# A nanobody against an Alicyclobacillus arsenate reductase-related protein

The target was an arsenate reductase-related protein from Alicyclobacillus.

Target sequence: MYSLYHLYGYRRCSTCRNAQAFLERLGADVSFHDIVEHPPDVATLHTWLEAVGGDIRSLVNTRGEVYRRRGLKEVAWPVDTWLEEMHRDGKLIRRPVLVTPSERVIVGFDEAAYRDAVAEEQAP

Starting nanobody, numbered sequentially along the chain: QVKLEESGGGSVQTGGSLRLTCAASGRTSRVRVMGWFRQAPGKEREFVSGIQWRDGYTGYADSVKGRFTISRDNAKNTVDLQMNSLKPEDTAIYYCAAKRGYLGLSREEKYDYWGQGTQVTVSS

This is the structural model for those sequences.
């Protein structure tokens, strides 16, 4: 593999560790980025949002303690506010996020989607 | 290489409609996004609309949202831009563009291939 996959997640998240191991078994060269220690900037988050079709809910970690504790199910924030809050607290970002060498963005660990993405990168 | 050819440009009155088509040929298997940009006389080229090839996710510049619709035909390797409710400020050369990466639907600098452009003129 001559191309680098970027996996964004949280070091203490078992799903993120499983996703990285799965990619490595597929032969992907993976760089891991901890989104709690170094939350992505708003510009990066905006590009991910565009890549997945513009629905901010696809990037929000609704199963997280922060989401529930802050009562975020009830808010009606504009997109820019969501992105700013995600930059302030990476635990609000749904994880893992895979960015492939062709910049395909896959939110959440899905083995079939990961296999498809690796195959797409290897196609002539 | 990838070759892009625009068609469907022309002159219409304010309130009219035009449909632009961009045909992609050559080594299109790694094209992940196709989009439309436009350049009015004396202005910088600006994003109009884009579509992600795999999932069909779309993006639009605010100035055209609700009036323009981008669509694709995978079998013909074409992308169309339906332009309704045209205004004099829509007058520009419209360029088709394609990119091999999924990120940055609206980011002009990320597009790898460009057509020669087609003139759209909207009279009052």
């Amino acid at each position: 593999m001559y191309s680098l996959y970027h996996l964004y997640g949280y070091r203490r998240c078992s799903t993120c560790r499983n996703a990285q191991a799965f990619l490595e078994r597929l032969g992907a060269d993976v760089s891991f980025h901890d989104i709690v220690e170094h939350p992505p900037d708003v510009a990066t988050l905006h590009t991910w949002l565009e890549a997945v079709g513009g629905d901010i809910r696809s990037l929000v970690n609704t199963r997280g303690e922060v989401y529930r504790r802050r009562g975020l199910k009830e808010v009606a924030w504009p997109v820019d506010t969501w992105l700013e809050e995600m930059h302030r607290d990476g635990k609000l970002i749904r994880r893992p996020v895979l960015v492939t060498p062709s910049e395909r963005v896959i939110v959440g660990f899905d083995e079939a989607a990961y296999r498809d993405a690796v195959a797409e990168e290897q196609a002539p | 290489q990838v070759k892009l050819e625009e068609s469907g440009g022309g002159s219409v009155q304010t309130g009219g409609s035009l449909r632009l088509t961009c045909a992609a040929s050559g080594r299109t298997s790694r094209v992940r996004v196709m989009g439309w940009f436009r350049q009015a006389p004396g202005k910088e080229r600006e994003f109009v609309s884009g579509i992600q090839w795999r999932d069909g996710y779309t993006g639009y510049a605010d100035s055209v949202k609700g009036r323009f619709t981008i669509s694709r035909d995978n079998a013909k390797n074409t992308v169309d831009l339906q332009m309704n409710s045209l205004k004099p400020e829509d007058t520009a050369i419209y360029y088709c563009a394609a990119k091999r990466g999924y990120l940055g639907l609206s980011r002009e600098e990320k597009y790898d291939y460009w057509g020669q452009g087609t003139q759209v003129t909207v009279s009052s």

Every structure and binding outcome here was predicted by computation, not measured.

## The target's tail and Glu103

In round 1, R30Q+R54F was predicted to be severely damaging. Binder Arg30, in CDR1, had hydrogen-bonded to the backbone of target Glu121 and Ala123. Binder Arg54, in CDR2, had rested against target Arg104 despite their shared charge. The variant had no reliable pose, and either replacement could have been responsible.

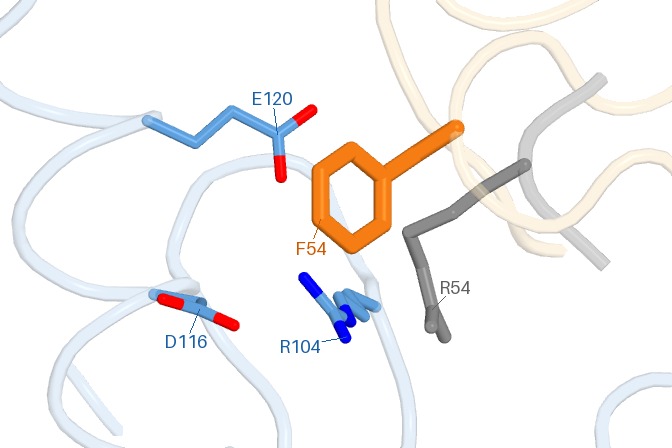
R54F near target Arg104, Asp116 and Glu120, with the old side chain gray, the new one orange and target residues blue. Only one of the repeated predictions is pictured each time, with dashes for its possible hydrogen bonds; the text counts only contacts that most of the models share.

Round 2 tried L105I+K110T in CDR3, which was predicted to be tolerated, with no real gain. Leucine and isoleucine at binder position 105 both just grazed target Glu50. Thr110 gave up the lysine's salt bridge to target Glu103, suggesting that this bridge was dispensable. The starting design stayed.

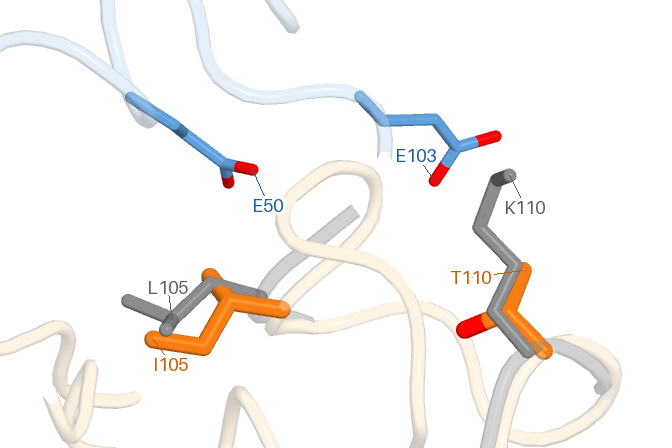
L105I+K110T near target Glu50 and Glu103.

With Y57M+G101R in round 3, predicted affinity was higher, and this became the best design so far. In CDR2, Met57 kept the tyrosine's contacts with target Ala51 and Gly53 but lost Val52. In CDR3, Gly101 had only brushed target Ser102 and Glu103, whereas Arg101 packed against both and took over the salt bridge to Glu103 from binder Lys110. Binder Arg32 also gained a hydrogen bond to target Ser102. An arginine supplying both packing and opposite charge plausibly helped, though the methionine's share was unknown.

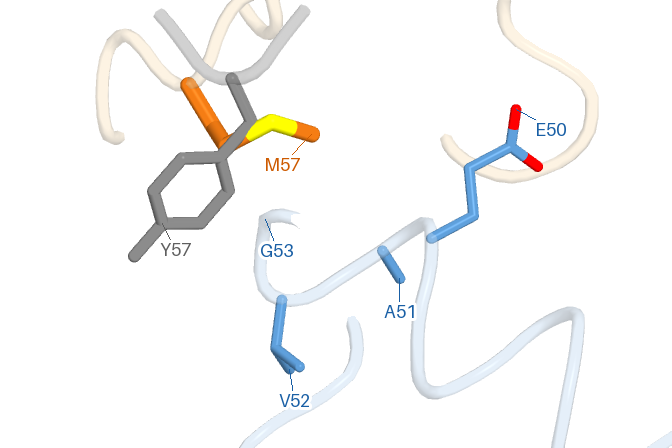
Y57M beside target Glu50, Ala51, Val52 and Gly53.

## Around target Ser102 and Glu120

Round 4's R101L+Y102D was predicted to diminish binding sharply, and no dependable pose emerged. Leucine could not sustain binder Arg101's salt bridge. Binder Tyr102 had made a backbone hydrogen bond with target Ser102, packed against Glu103, Arg104 and Glu120, and hydrogen-bonded to Glu120. A short, negative aspartate may have suited that partly acidic surface poorly.

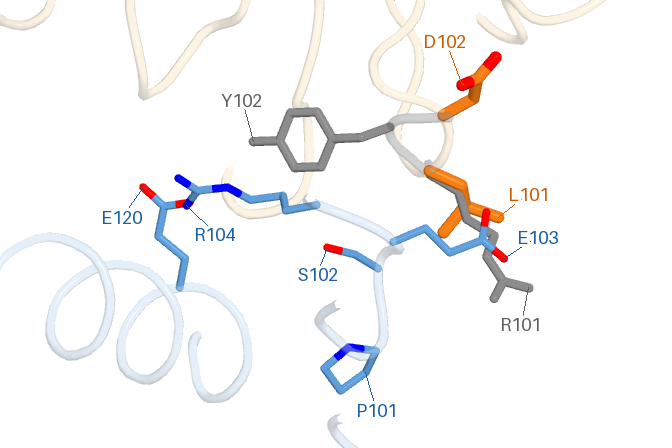
R101L+Y102D near target Ser102, Glu103, Arg104 and Glu120.

In round 5, R30P+R32D in CDR1 was computed to be highly unfavorable, leaving the pose uncertain. Proline lacked the side-chain donors with which binder Arg30 could reach the target's tail. Binder Arg32 had hydrogen-bonded to target Ser102 and formed a salt bridge with Glu120, so aspartate there probably exchanged attraction for repulsion.

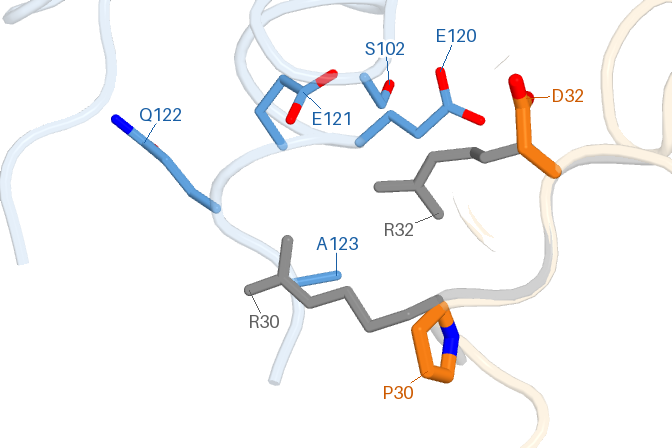
R30P+R32D laid onto the earlier design's pose, near target Ser102, Glu120, Glu121 and Ala123.

The round 6 variant, R54N+Y102E, was predicted to bind much more weakly. Binder Arg54 had by then packed against target Arg104 and Glu120 and formed a salt bridge with Asp116. Asparagine offered less reach and no charge, while glutamate removed the binder tyrosine's ring and hydroxyl. With no trustworthy pose, the two effects could not be separated.

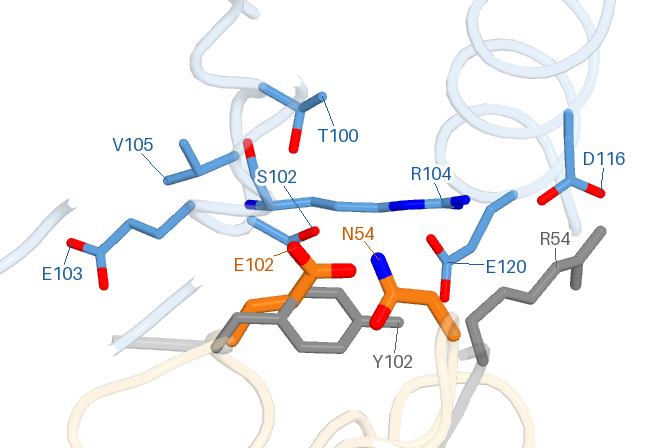
R54N+Y102E laid onto the earlier design's pose, near target Ser102, Arg104, Asp116 and Glu120.

Predicted affinity was also far lower for R32Y+Y102K in round 7, which could not be placed with confidence. Tyrosine could not reproduce binder Arg32's salt bridge to target Glu120, and lysine would have brought positive charge near target Arg104. The round 3 design remained the best so far.

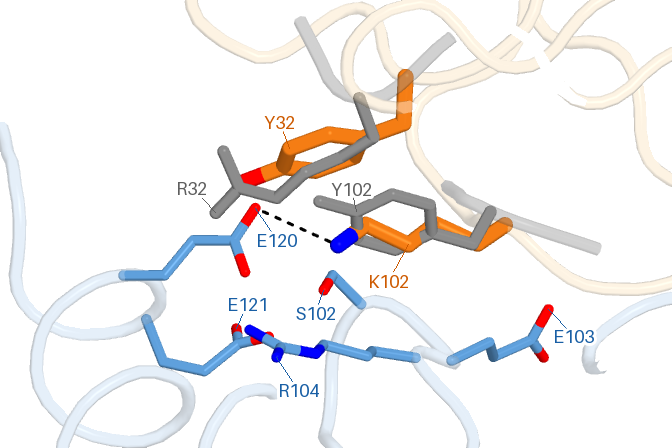
R32Y+Y102K near target Ser102, Arg104 and Glu120.

## CDR2, CDR3 and the helix at target Ala51

Round 8 introduced Q52R+G104M, which was predicted to boost binding and was carried forward. In CDR2, binder Gln52 had by then only skimmed target Ala51, whereas the longer arginine hydrogen-bonded to its backbone. In CDR3, Gly104 had scarcely met target Glu50, but Met104 packed against Thr47 and hydrogen-bonded to Glu50 through its own backbone. This added hold on the helix apparently outweighed losses elsewhere, including binder Arg32's salt bridge to target Glu120.

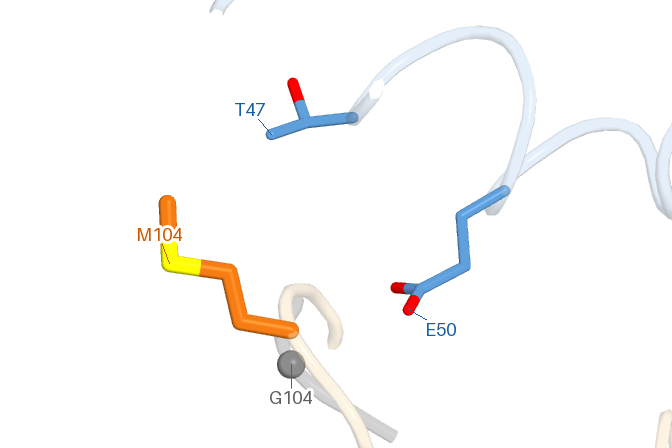
G104M beside target Thr47 and Glu50.

In round 9, W53L+Y102E was predicted to be advantageous and became the best design so far. Neither tryptophan nor leucine at binder position 53 touched the target consistently. Binder Glu102 kept the backbone hydrogen bond with target Ser102 and the packing against Glu103 and Arg104, but lost the tyrosine's contacts with Glu120 and put a like charge near it. These contacts did not explain the gain. Since Y102E had also appeared in round 6, the earlier loss may have come from R54N or from the different surrounding sequence.

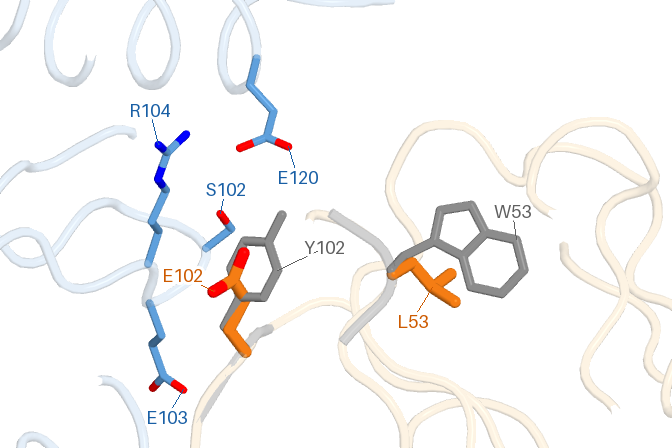
W53L+Y102E, shown with target Ser102, Glu103, Arg104 and Glu120.

R52Q+S106D, in round 10, was predicted to be very damaging and gave no credible pose. It removed binder Arg52, the hydrogen-bond partner of target Ala51. Ser106 in CDR3 had made no lasting contact, but an aspartate there might have disturbed the loop or been repelled by the acidic target surface.

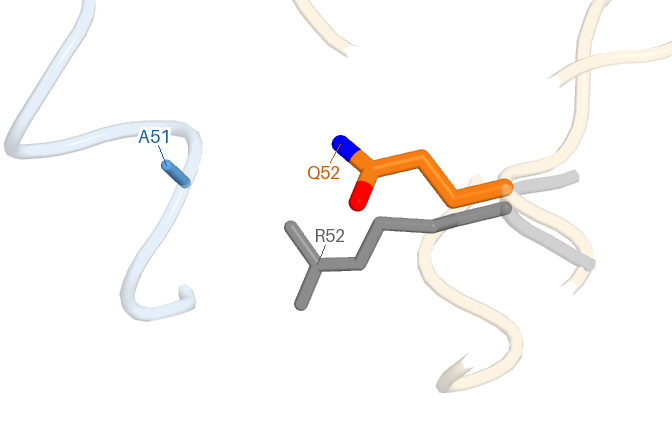
R52Q beside target Ala51.

Round 11 made two reversions, R52Q+E102Y, and predicted affinity was lower. Binder Tyr102 regained its packing and hydrogen bond with target Glu120, but Gln52 held no steady contact, and binder Arg32 lost its hydrogen bond to target Ser102. This milder decline suggested that R52Q alone did not account for round 10.

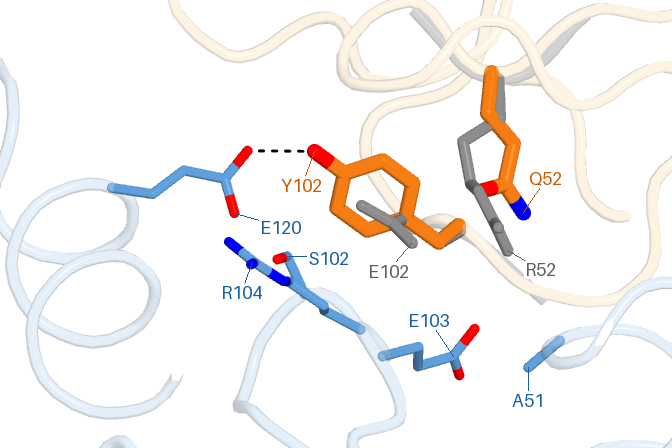
R52Q+E102Y near target Ala51, Ser102, Arg104 and Glu120.

## Along the target strand at Glu103

In round 12, R101S+E102S was computed to be strongly unfavorable, with no reliable pose. Two small serines probably could not replace binder Arg101's salt bridge and the packing of both longer side chains along target Ser102, Glu103 and Arg104.

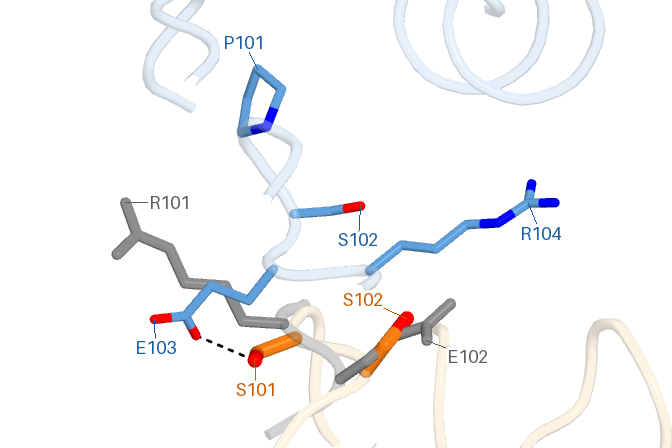
R101S+E102S near target Ser102, Glu103 and Arg104.

The R32E+E102D variant of round 13 was predicted to bind far more weakly, and its pose was again unresolved. Binder Arg32 had still hydrogen-bonded to target Ser102 and packed against Glu120, so reversing its charge probably introduced repulsion. Shortening binder Glu102 may also have cost packing.

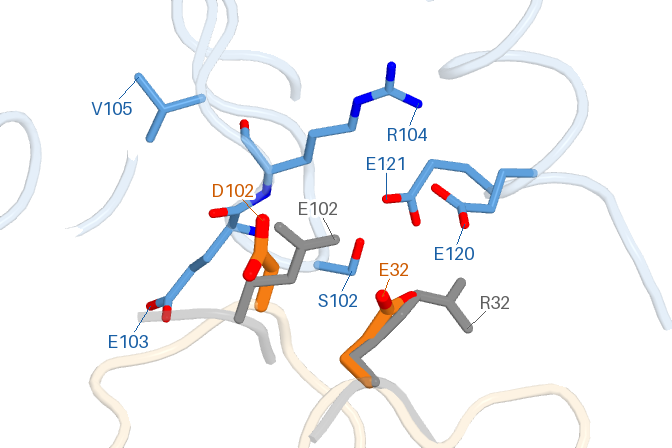
R32E+E102D laid onto the earlier design's pose, near target Ser102, Glu103, Arg104 and Glu120.

Round 14's R101G+E102Y was predicted to diminish binding. Binder Gly101 made only glancing contact with target Ser102 and Glu103, and the salt bridge was gone. Binder Tyr102 recovered its contacts with target Glu120, while binder Arg32 traded its hydrogen bond to Ser102 for a salt bridge to Glu120. Those gains apparently did not compensate, consistent with a useful role for Arg101.

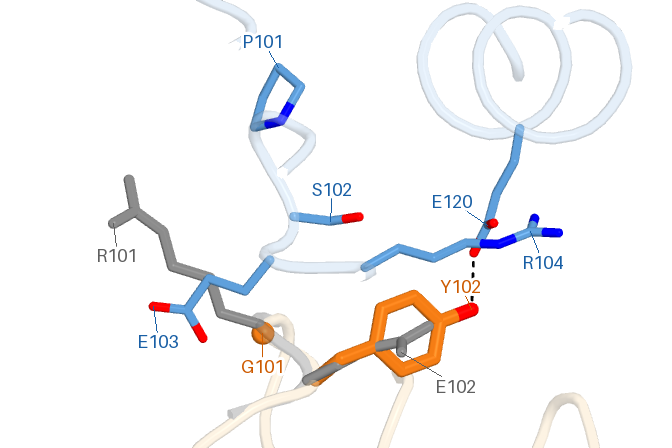
R101G+E102Y near target Ser102, Glu103, Arg104 and Glu120.

## Toward target Thr47 and Glu50

In round 15, L103I+L105V in CDR3 was predicted to be highly damaging. Binder Leu103 had packed against target Thr47, Glu103 and Val105, with a backbone hydrogen bond to Glu103. Isoleucine lost that bond and the Val105 contact. Binder Val105 lost the backbone hydrogen bond that Leu105 had by then made to target Glu50, and binder Arg101's salt bridge disappeared too. Branching next to the backbone may have distorted the loop. Because isoleucine at 105 had been tolerated in round 2, position 103 was the likelier cause, though it was never changed alone.

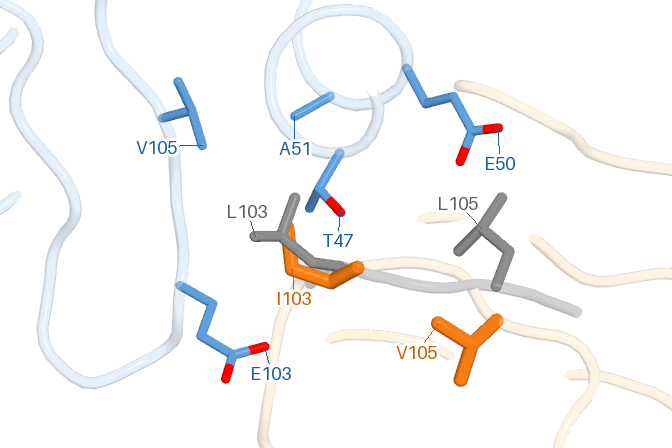
L103I+L105V near target Thr47, Glu50, Glu103 and Val105.

With S29V+M104H in round 16, predicted affinity was essentially unchanged, and the pair was not adopted. In CDR1, Val29 lost the serine's hydrogen bond to the backbone of target Pro124. Binder His104 still packed against target Thr47, but the backbone hydrogen bonds from binder positions 104 and 105 to target Glu50 were lost. These bonds therefore seemed dispensable.

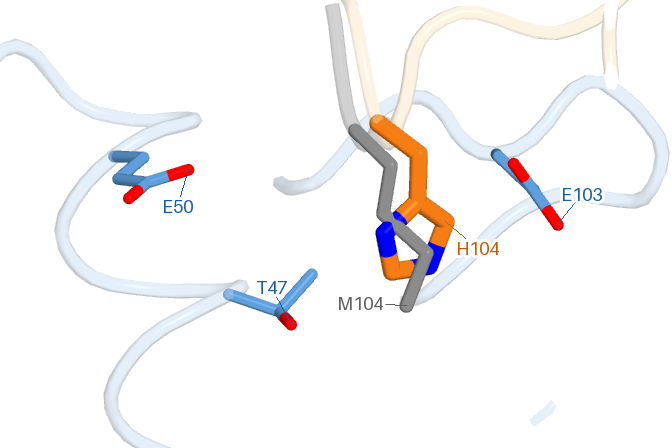
M104H near target Thr47, Glu50 and Glu103.

## What this target wants from a binder

The best design overall came from round 9 and carried Q52R+W53L+Y57M+G101R+Y102E+G104M. It was predicted to bind much more tightly than the start, with a confidently modelled interface.

Final sequence: QVKLEESGGGSVQTGGSLRLTCAASGRTSRVRVMGWFRQAPGKEREFVSGIRLRDGMTGYADSVKGRFTISRDNAKNTVDLQMNSLKPEDTAIYYCAAKRRELMLSREEKYDYWGQGTQVTVSS

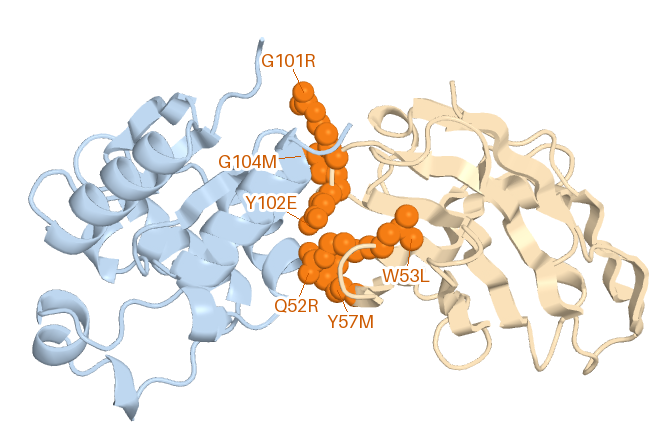
The whole final complex, with the target pale blue, the binder pale orange and side chains that differ from the start as orange spheres.

Because replacements came in pairs, preferences at single positions remained inferences. The predictions favored a CDR3 running along target Ser102 to Val105, held by backbone hydrogen bonds. Within that loop, they favored arginine at binder 101 to pair with target Glu103, and leucine at 103 to reach target Thr47 and Val105. Binder 102 could be glutamate or tyrosine, both long enough to pack against target Arg104, with glutamate preferred in the later designs. At binder 104, methionine or histidine could cover target Thr47.

Around this core, the predictions favored binder arginines at 30 for the backbone of the target's tail, at 32 for Ser102 and Glu120, at 52 for the Ala51 backbone, and at 54 beside Arg104. Binder Met57 supplied packing against target Gly53, while positions 29 and 110 appeared more forgiving.

The predictions argued against giving up those arginines, particularly for an acidic residue at binder 32. They also disfavored the variants carrying aspartate, serine or lysine at 102, aspartate at 106, or isoleucine at 103 together with valine at 105.